User: The target is a KEOPS complex subunit from Thermoprotei, possibly a single domain of it: MKIEVKIRVLNYSNVEILSKALEPDNLNINSYESNVSCENKQDFLECTISGNNIMKIKGLFNDLMINIDVILKALDAVYKP
The starting design is an 87-residue minibinder: NPPPPTIIPVELEIEIEDEDGEIIERRRFYFEYENTEPLEDLLRRLRDRKRKRRLLYVLRRILAQEDDEEVAEQLRKLIRLFEKANQ

Computed backbone of the complex, before any changes:
């Protein structure tokens, strides 16, 4: 059994920064059983989580969303007066 | 007044493939991810050193690509806050 989750962050203007910050080596979460990668699709960010263990994929998804949330909050803090 | 929450519009696509390589499940979901915790509180609650280190690395990567010195100074202030919370 293989499970693949594609996560698309829609209509976000900072996709380039997000994609660079979320490069697989920066996430340090790839393993034999699972893989996480993110790609700049111009109009949205698309991340793919794959593996065969649903609980591990759930953990990776939660970590990914927290990282995205922190990056966006950090950008808001910097660019708002 | 608390700052407004960050809302992240997300589309998920989940695909399950059996051992023969056949797609047995494909579902698509749309939702708006919302965490109402302010950045500062979130940083204080993170006790996992690996996760904190990852977040700091992300901010330093953003700083390295920033050409605007005023923005860069704000990023340096945020990185200092992250480092303080990491202690």
């Amino acid at each position: 059994m293989k499970i693949e989750v594609k996560i698309r962050v829609l209509n976000y203007s900072n996709v380039e920064i997000l994609s660079k910050a979320l490069e697989p080596d920066n996430l340090n979460i790839n393993s034999y059983e699972s893989n996480v990668s993110c790609e700049n699709k111009q109009d949205f960010l698309e991340c793919t989580i794959s593996g065969n263990n649903i609980m591990k994929i759930k953990g990776l998804f939660n970590d990914l969303m927290i990282n995205i949330d922190v990056i966006l909050k950090a950008l808001d803090a910097v660019y708002k007066p | 007044n608390p700052p407004p929450p960050t809302i992240i519009p997300v589309e998920l696509e989940i695909e399950i493939e059996d051992e023969d390589g056949e797609i047995i499940e494909r579902r698509r979901f749309y939702f708006e991810y919302e965490n109402t915790e302010p950045l500062e509180d979130l940083l204080r609650r993170l006790r996992d050193r690996k996760r904190k280190r990852r977040l700091l690395y992300v901010l330093r990567r953003i700083l390295a690509q920033e050409d605007d010195e005023e923005v860069a100074e704000q990023l340096r202030k945020l990185i200092r806050l992250f480092e303080k919370a990491n202690q």
How does it sit on the target?

Model: All structures here are models, so every effect on binding is a prediction, not a measurement. The binder's first strand runs alongside the target's, making backbone hydrogen bonds to target K2, E4, K6, R8 and L10. Binder I8, Y33, L39, L42, L78 and F82 cover the target helix that runs from M65 to V78, while the binder's second helix reaches target A21 and L27.

User: The first round combines E17Y and L46M. What happens?

Model: Binder E17, on the first strand, pairs with the backbone of target K2, and loop residue L46 has no lasting contact. Together the substitutions are predicted to boost binding, and both are carried forward. Y17 keeps the pairing and also lies against K2, while M46 reaches target V70. Either may help by burying more nonpolar surface, but their effects can't be separated.

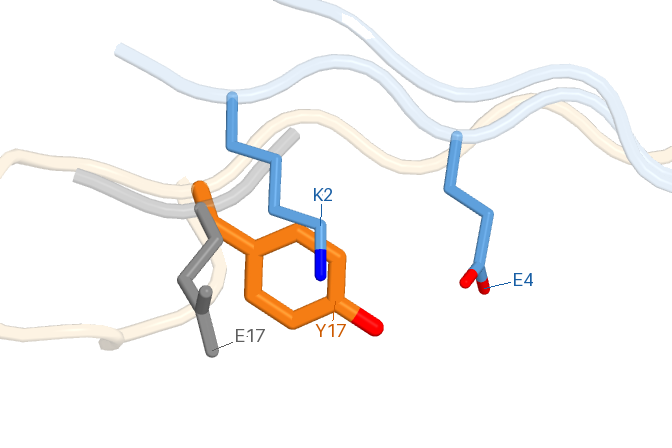
E17Y near target K2 and E4, with the old side chain gray, the new one orange and target residues blue. In every panel, a dashed line is a polar contact in that particular model; some don't hold up in repeat predictions, and the text doesn't count them.

User: What about I8W?

Model: Binder I8, on the first strand, nestles among target M65, I68, D69 and L72. The variant underperforms in silico against the best design so far. Tryptophan still meets all but M65, yet binder T6 loses target L72 and K73, and binder L12 loses target I7. The large ring probably nudges its neighbors away.

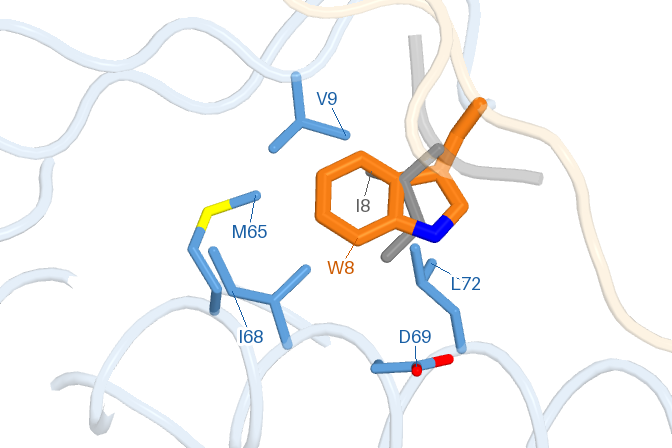
I8W with target V9, M65, I68, D69 and L72.

User: And K50R?

Model: K50, in the binder's second helix, has no persistent contact with the target. Predicted binding is unchanged, so lysine stays. Arginine finds no partner either, and the charge is the same.

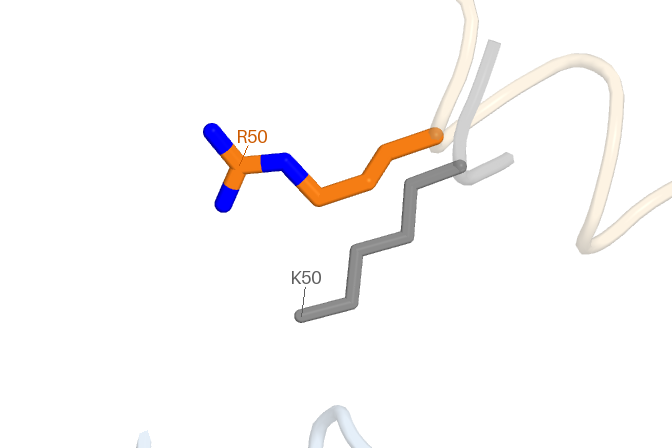
K50R, with no target residue near enough to draw.

User: What does E11D do?

Model: Binder E11, on the first strand, meets target R8 through backbone pairing, side-chain packing and a salt bridge. The substitution is computed to be neutral and isn't kept. The shorter aspartate gives up the packing, and binder L12 loses target F61, but the pairing and salt bridge survive, which may be enough.

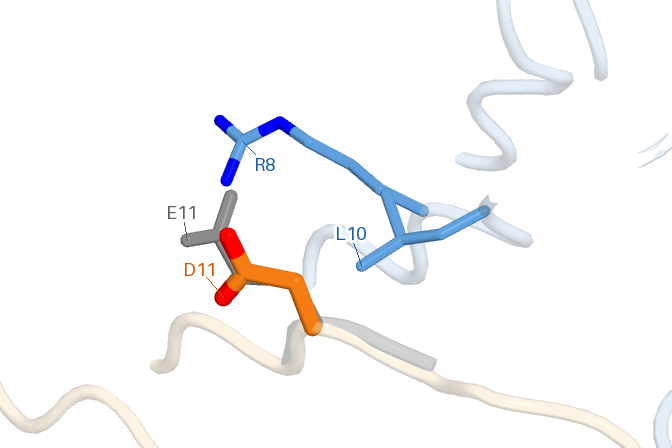
E11D with target R8 and L10.

User: Suppose E11D comes with V58I?

Model: Binder E11 engages target R8 as before, and V58, in the second helix, rests on target A21. The pair performs about level with the best design so far in silico, so neither is adopted. I58 extends to target K20, while D11 retains only its backbone pairing. Either both changes matter little or they offset each other.

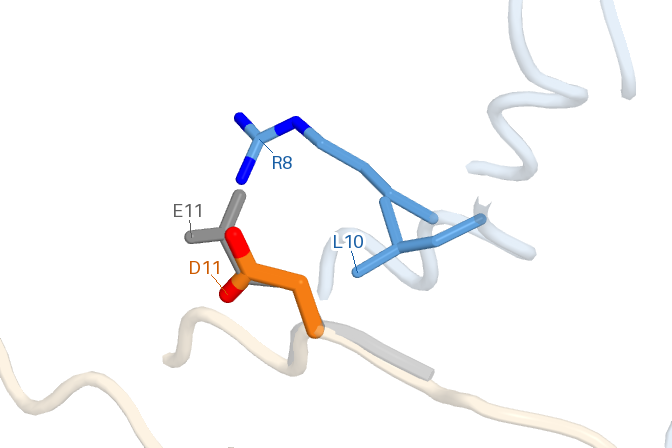
E11D beside target R8 and L10.

User: How does R51S fare?

Model: R51, in the binder's second helix, leans on target N67. The substitution is predicted to diminish binding. Serine makes no lasting contact, probably because it is too short to span the gap, so arginine remains.

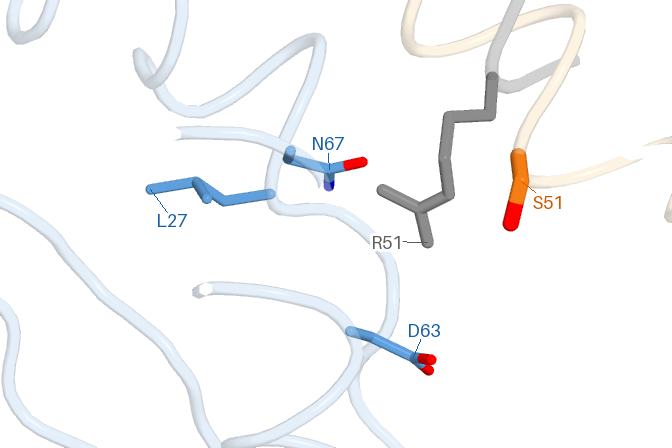
R51S with target L27, D63 and N67.

User: Next is R61E.

Model: Binder R61, also in the second helix, sits close to target K20, positive beside positive. Predicted binding is improved, and E61 joins the best design so far. Glutamate forms a salt bridge with K20, and binder R54 gains contact with target P24. Turning repulsion into attraction is the likely reason.

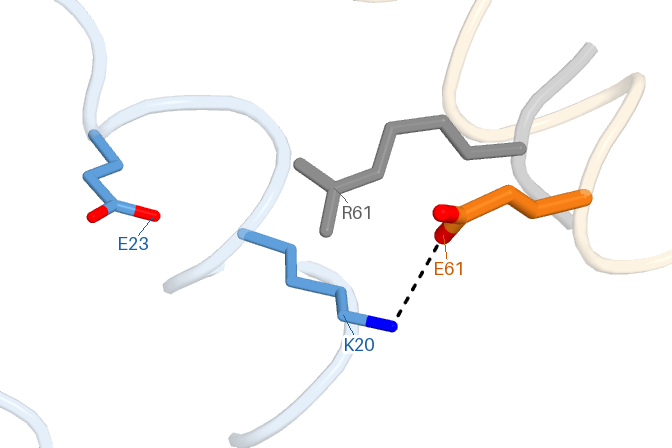
R61E with target K20 and E23.

User: What comes of E15F?

Model: Binder E15 pairs with the backbone of target E4, which puts their negative charges close together. The substitution leaves predicted binding unchanged and is set aside. Phenylalanine keeps the pairing, removes the repulsion and touches target K6, while binder Y17 gains contacts with target K2 and E4. However, binder R54 loses a salt bridge to target E23, so gains and losses may cancel.

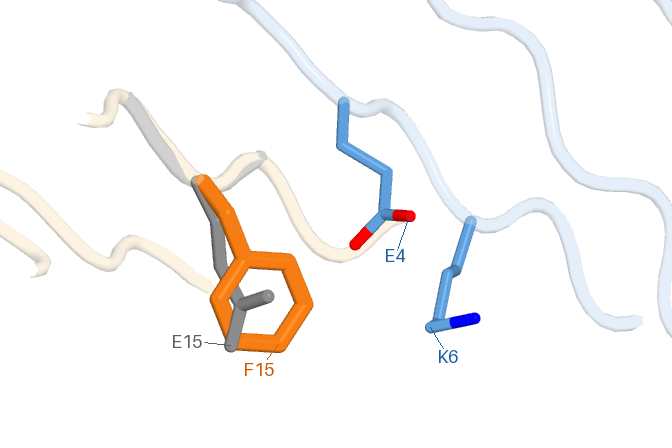
E15F with target E4 and K6.

User: And L42F together with M46F?

Model: L42, in the binder's first helix, touches target V70 and K73, and binder M46 also touches V70. The pair is computed to be strongly unfavorable. Both rings reach V70, and F42 trades K73 for target A74, but binder L39 loses V70, and binder T6 and I8 lose contacts on the same target helix. Crowding is plausible, though neither substitution can be blamed individually.

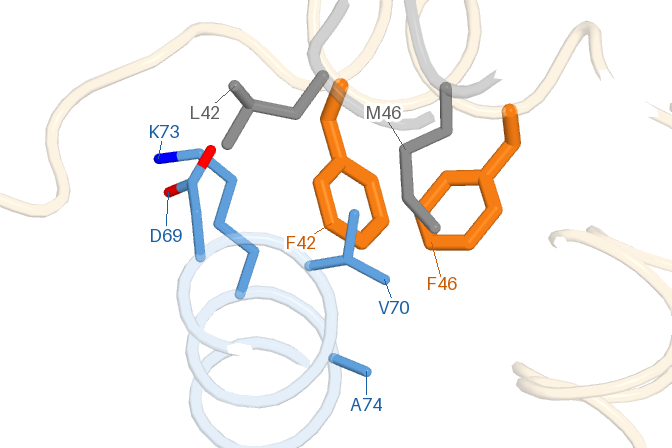
L42F and M46F with target D69, V70, K73 and A74, the old binder overlaid on the new pose.

User: What does E11D do now that E61 is in place?

Model: Binder E11 has its backbone pairing and salt bridge with target R8. Again, predicted binding is unchanged. Aspartate preserves both, so side-chain length seems to matter little, and E11 stays.

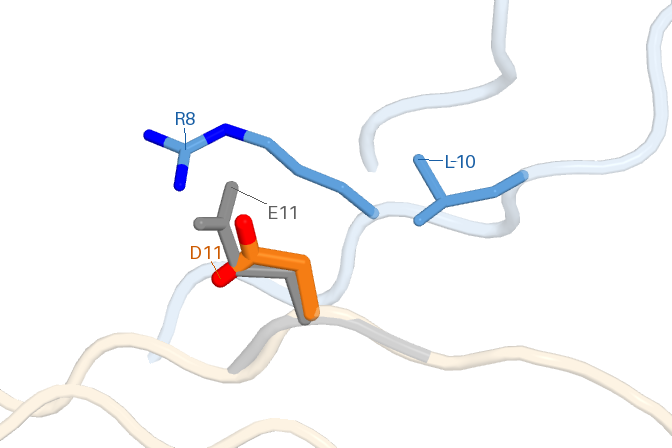
E11D next to target R8 and L10.

User: How about L42V?

Model: Binder L42 lies against target V70 and K73. In silico, the variant matches the best design so far and doesn't replace it. Valine reaches the same residues, suggesting that a smaller aliphatic side chain suffices here.

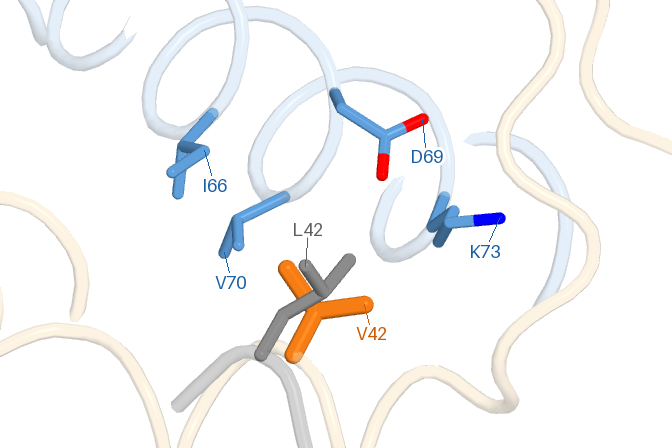
L42V with target I66, D69, V70 and K73.

User: What happens with E11Q and I14R?

Model: On the binder's first strand, E11 pairs and forms a salt bridge with target R8, and I14 touches target V5. The combination is computed to be neutral, and neither is retained. Q11 keeps the pairing and lies against target R8 and L10, while R14 still meets V5. Binder positions 11 and 13 both lose their salt bridges to R8, so those charges appear dispensable in this combination.

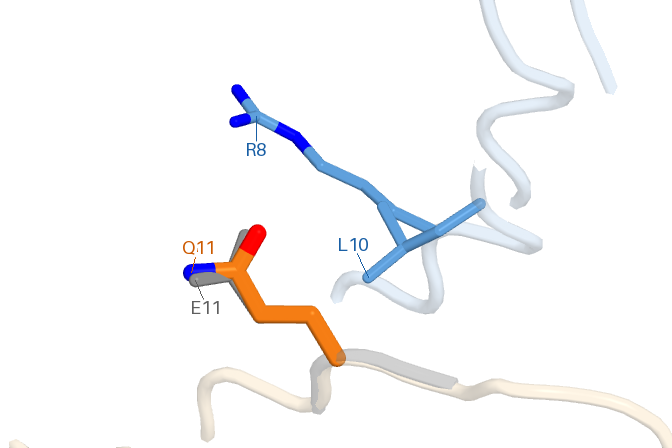
E11Q with target R8 and L10.

User: And I8M?

Model: Binder I8 sits against target I68, D69 and L72. Predicted binding is sharply reduced. The pose shifts, methionine only grazes target N11, and binder T6 loses target L72, K73 and D76. Since tryptophan also underperforms in silico, isoleucine's compact, branched shape, well suited to strands, may be what seats this end of the binder.

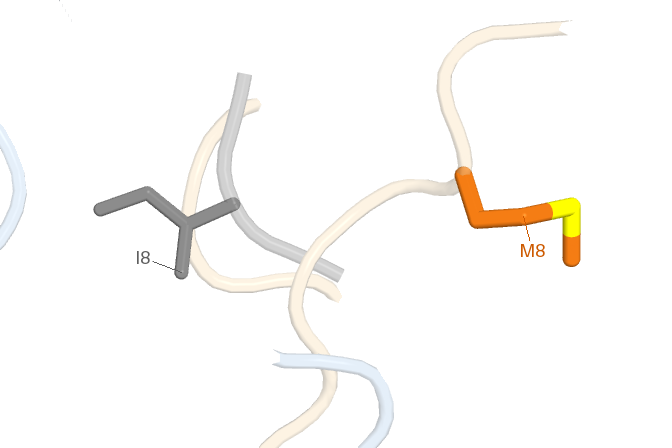
I8M, with the old binder overlaid on the new pose and no target residue near enough to draw.

User: What does R54E do?

Model: R54, in the binder's second helix, hydrogen-bonds to the backbone of target K20, touches target A21 and P24, and forms a salt bridge with target E23. The variant underperforms in silico. Only the P24 contact remains. Glutamate can't donate that hydrogen bond and brings a negative charge near E23, either of which could explain the drop.

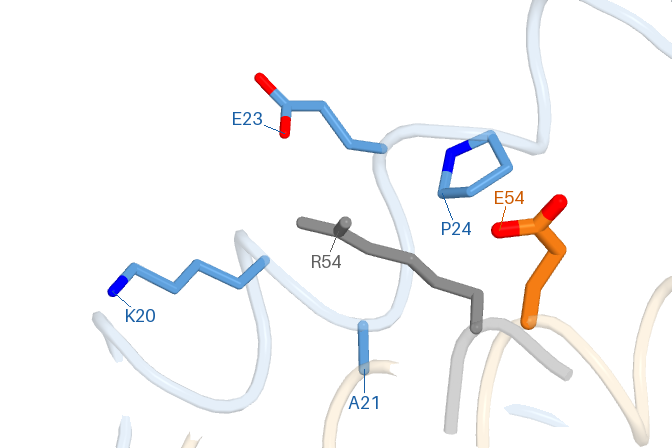
R54E with target K20, A21, E23 and P24.

User: How does L78V fare?

Model: L78, in the binder's third helix, touches target A74. The substitution is computed to be favorable and is carried forward. The new valine keeps A74 and also meets the target's own V78. A shorter side chain may let the two helices fit together more snugly.

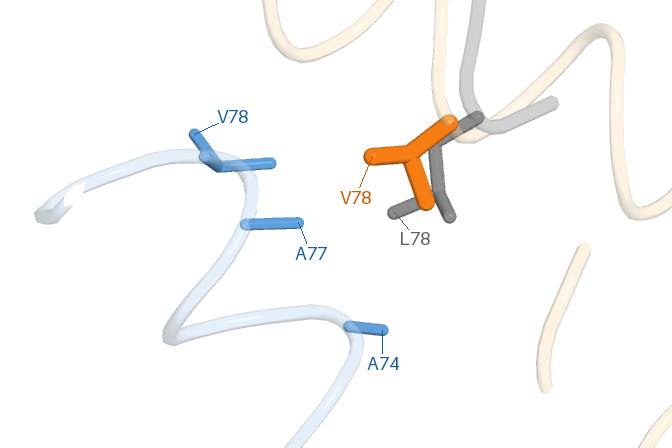
Binder L78V with target A74, A77 and V78.

User: What about P4S with E25A?

Model: Binder P4, in the N-terminal loop, just brushes target K80, and E25, on the second strand, has no lasting contact. Predicted binding is unchanged, so both are left out. Neither new residue engages the target consistently, as suits positions outside the main interface.

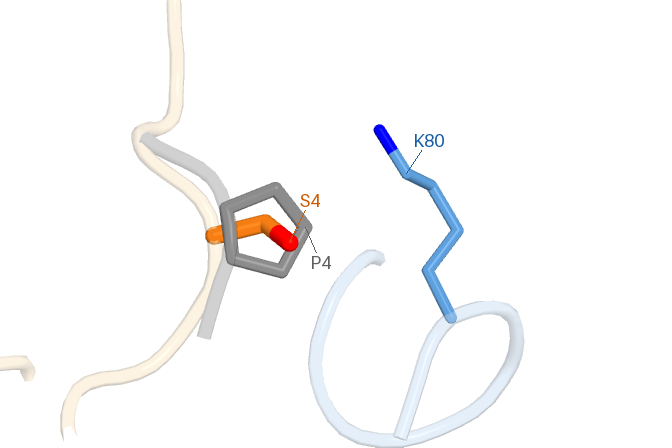
P4S with target K80.

User: And E66R?

Model: Binder E66, in a loop, makes only glancing contact with target Y79. The substitution is predicted to diminish binding and is dropped. Arginine touches Y79 just as lightly, so the contacts don't explain the result.

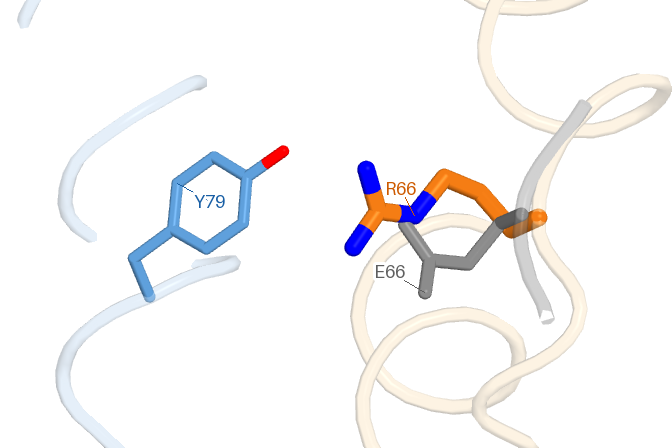
E66R with target Y79.

User: What happens with R54N?

Model: Binder R54 hydrogen-bonds to the backbone of target K20 and rests on target A21 and P24. The variant holds level in silico, and arginine stays. Asparagine bonds to the backbone of A21 instead and touches target N26. Taken with R54E, this suggests that the position needs a hydrogen-bond donor more than a positive charge.

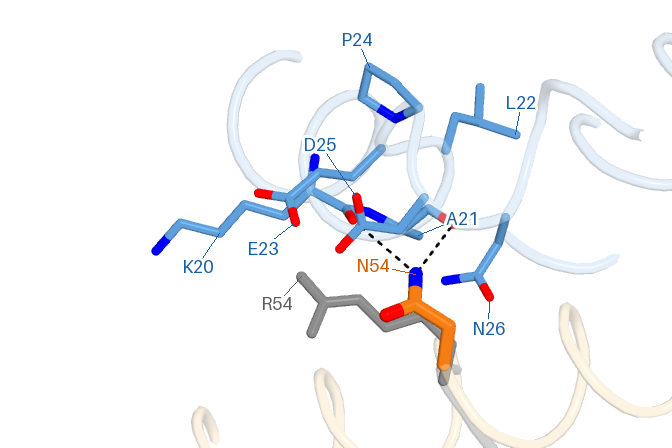
R54N with target residues K20 through N26.

User: And E11D, with the binder's V78 now in place?

Model: Binder E11 pairs with target R8, lies along its side chain and forms a salt bridge with it. Once more, predicted binding is unchanged, and E11 remains. Aspartate loses only the side-chain packing, which seems to contribute little.

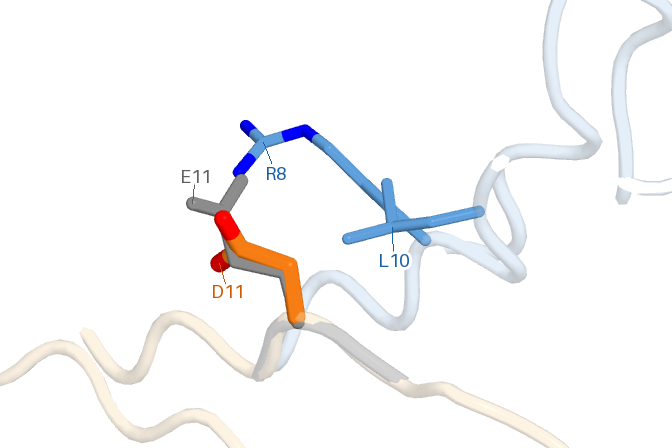
E11D alongside target R8 and L10.

User: Which design is best overall?

Model: The one carrying E17Y, L46M, R61E and L78V. It far outperforms the starting design in silico, and its interface is modeled with confidence.
Its sequence is: NPPPPTIIPVELEIEIYDEDGEIIERRRFYFEYENTEPLEDLLRRMRDRKRKRRLLYVLREILAQEDDEEVAEQLRKVIRLFEKANQ

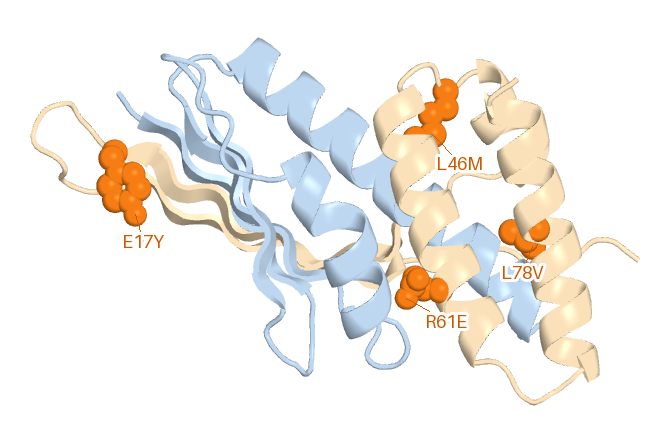
The final complex, with the target pale blue, the binder pale orange and side chains that differ from the start as orange spheres.

User: What does this target want from a binder?

Model: The predictions favor a strand that pairs with target K2 through L10, using binder positions 9 to 17, with isoleucine at position 8 against target I68, D69 and L72. Tryptophan there is unfavorable in silico, and methionine much more so. Positions 11 and 15 tolerate the side-chain changes tried, all of which preserve the backbone pairing.

Over target V70, A74 and V78, they favor modestly sized nonpolar side chains: leucine or valine at binder position 42, and valine rather than leucine at 78. Methionine at 46 and tyrosine at 17 are favored as a pair, whereas phenylalanines at both 42 and 46 are best avoided.

Along the binder's second helix, they favor glutamate at 61 facing target K20, arginine over serine at 51, and a hydrogen-bond donor such as arginine or asparagine, rather than glutamate, at 54. They also disfavor arginine at loop position 66, for reasons the contacts leave open.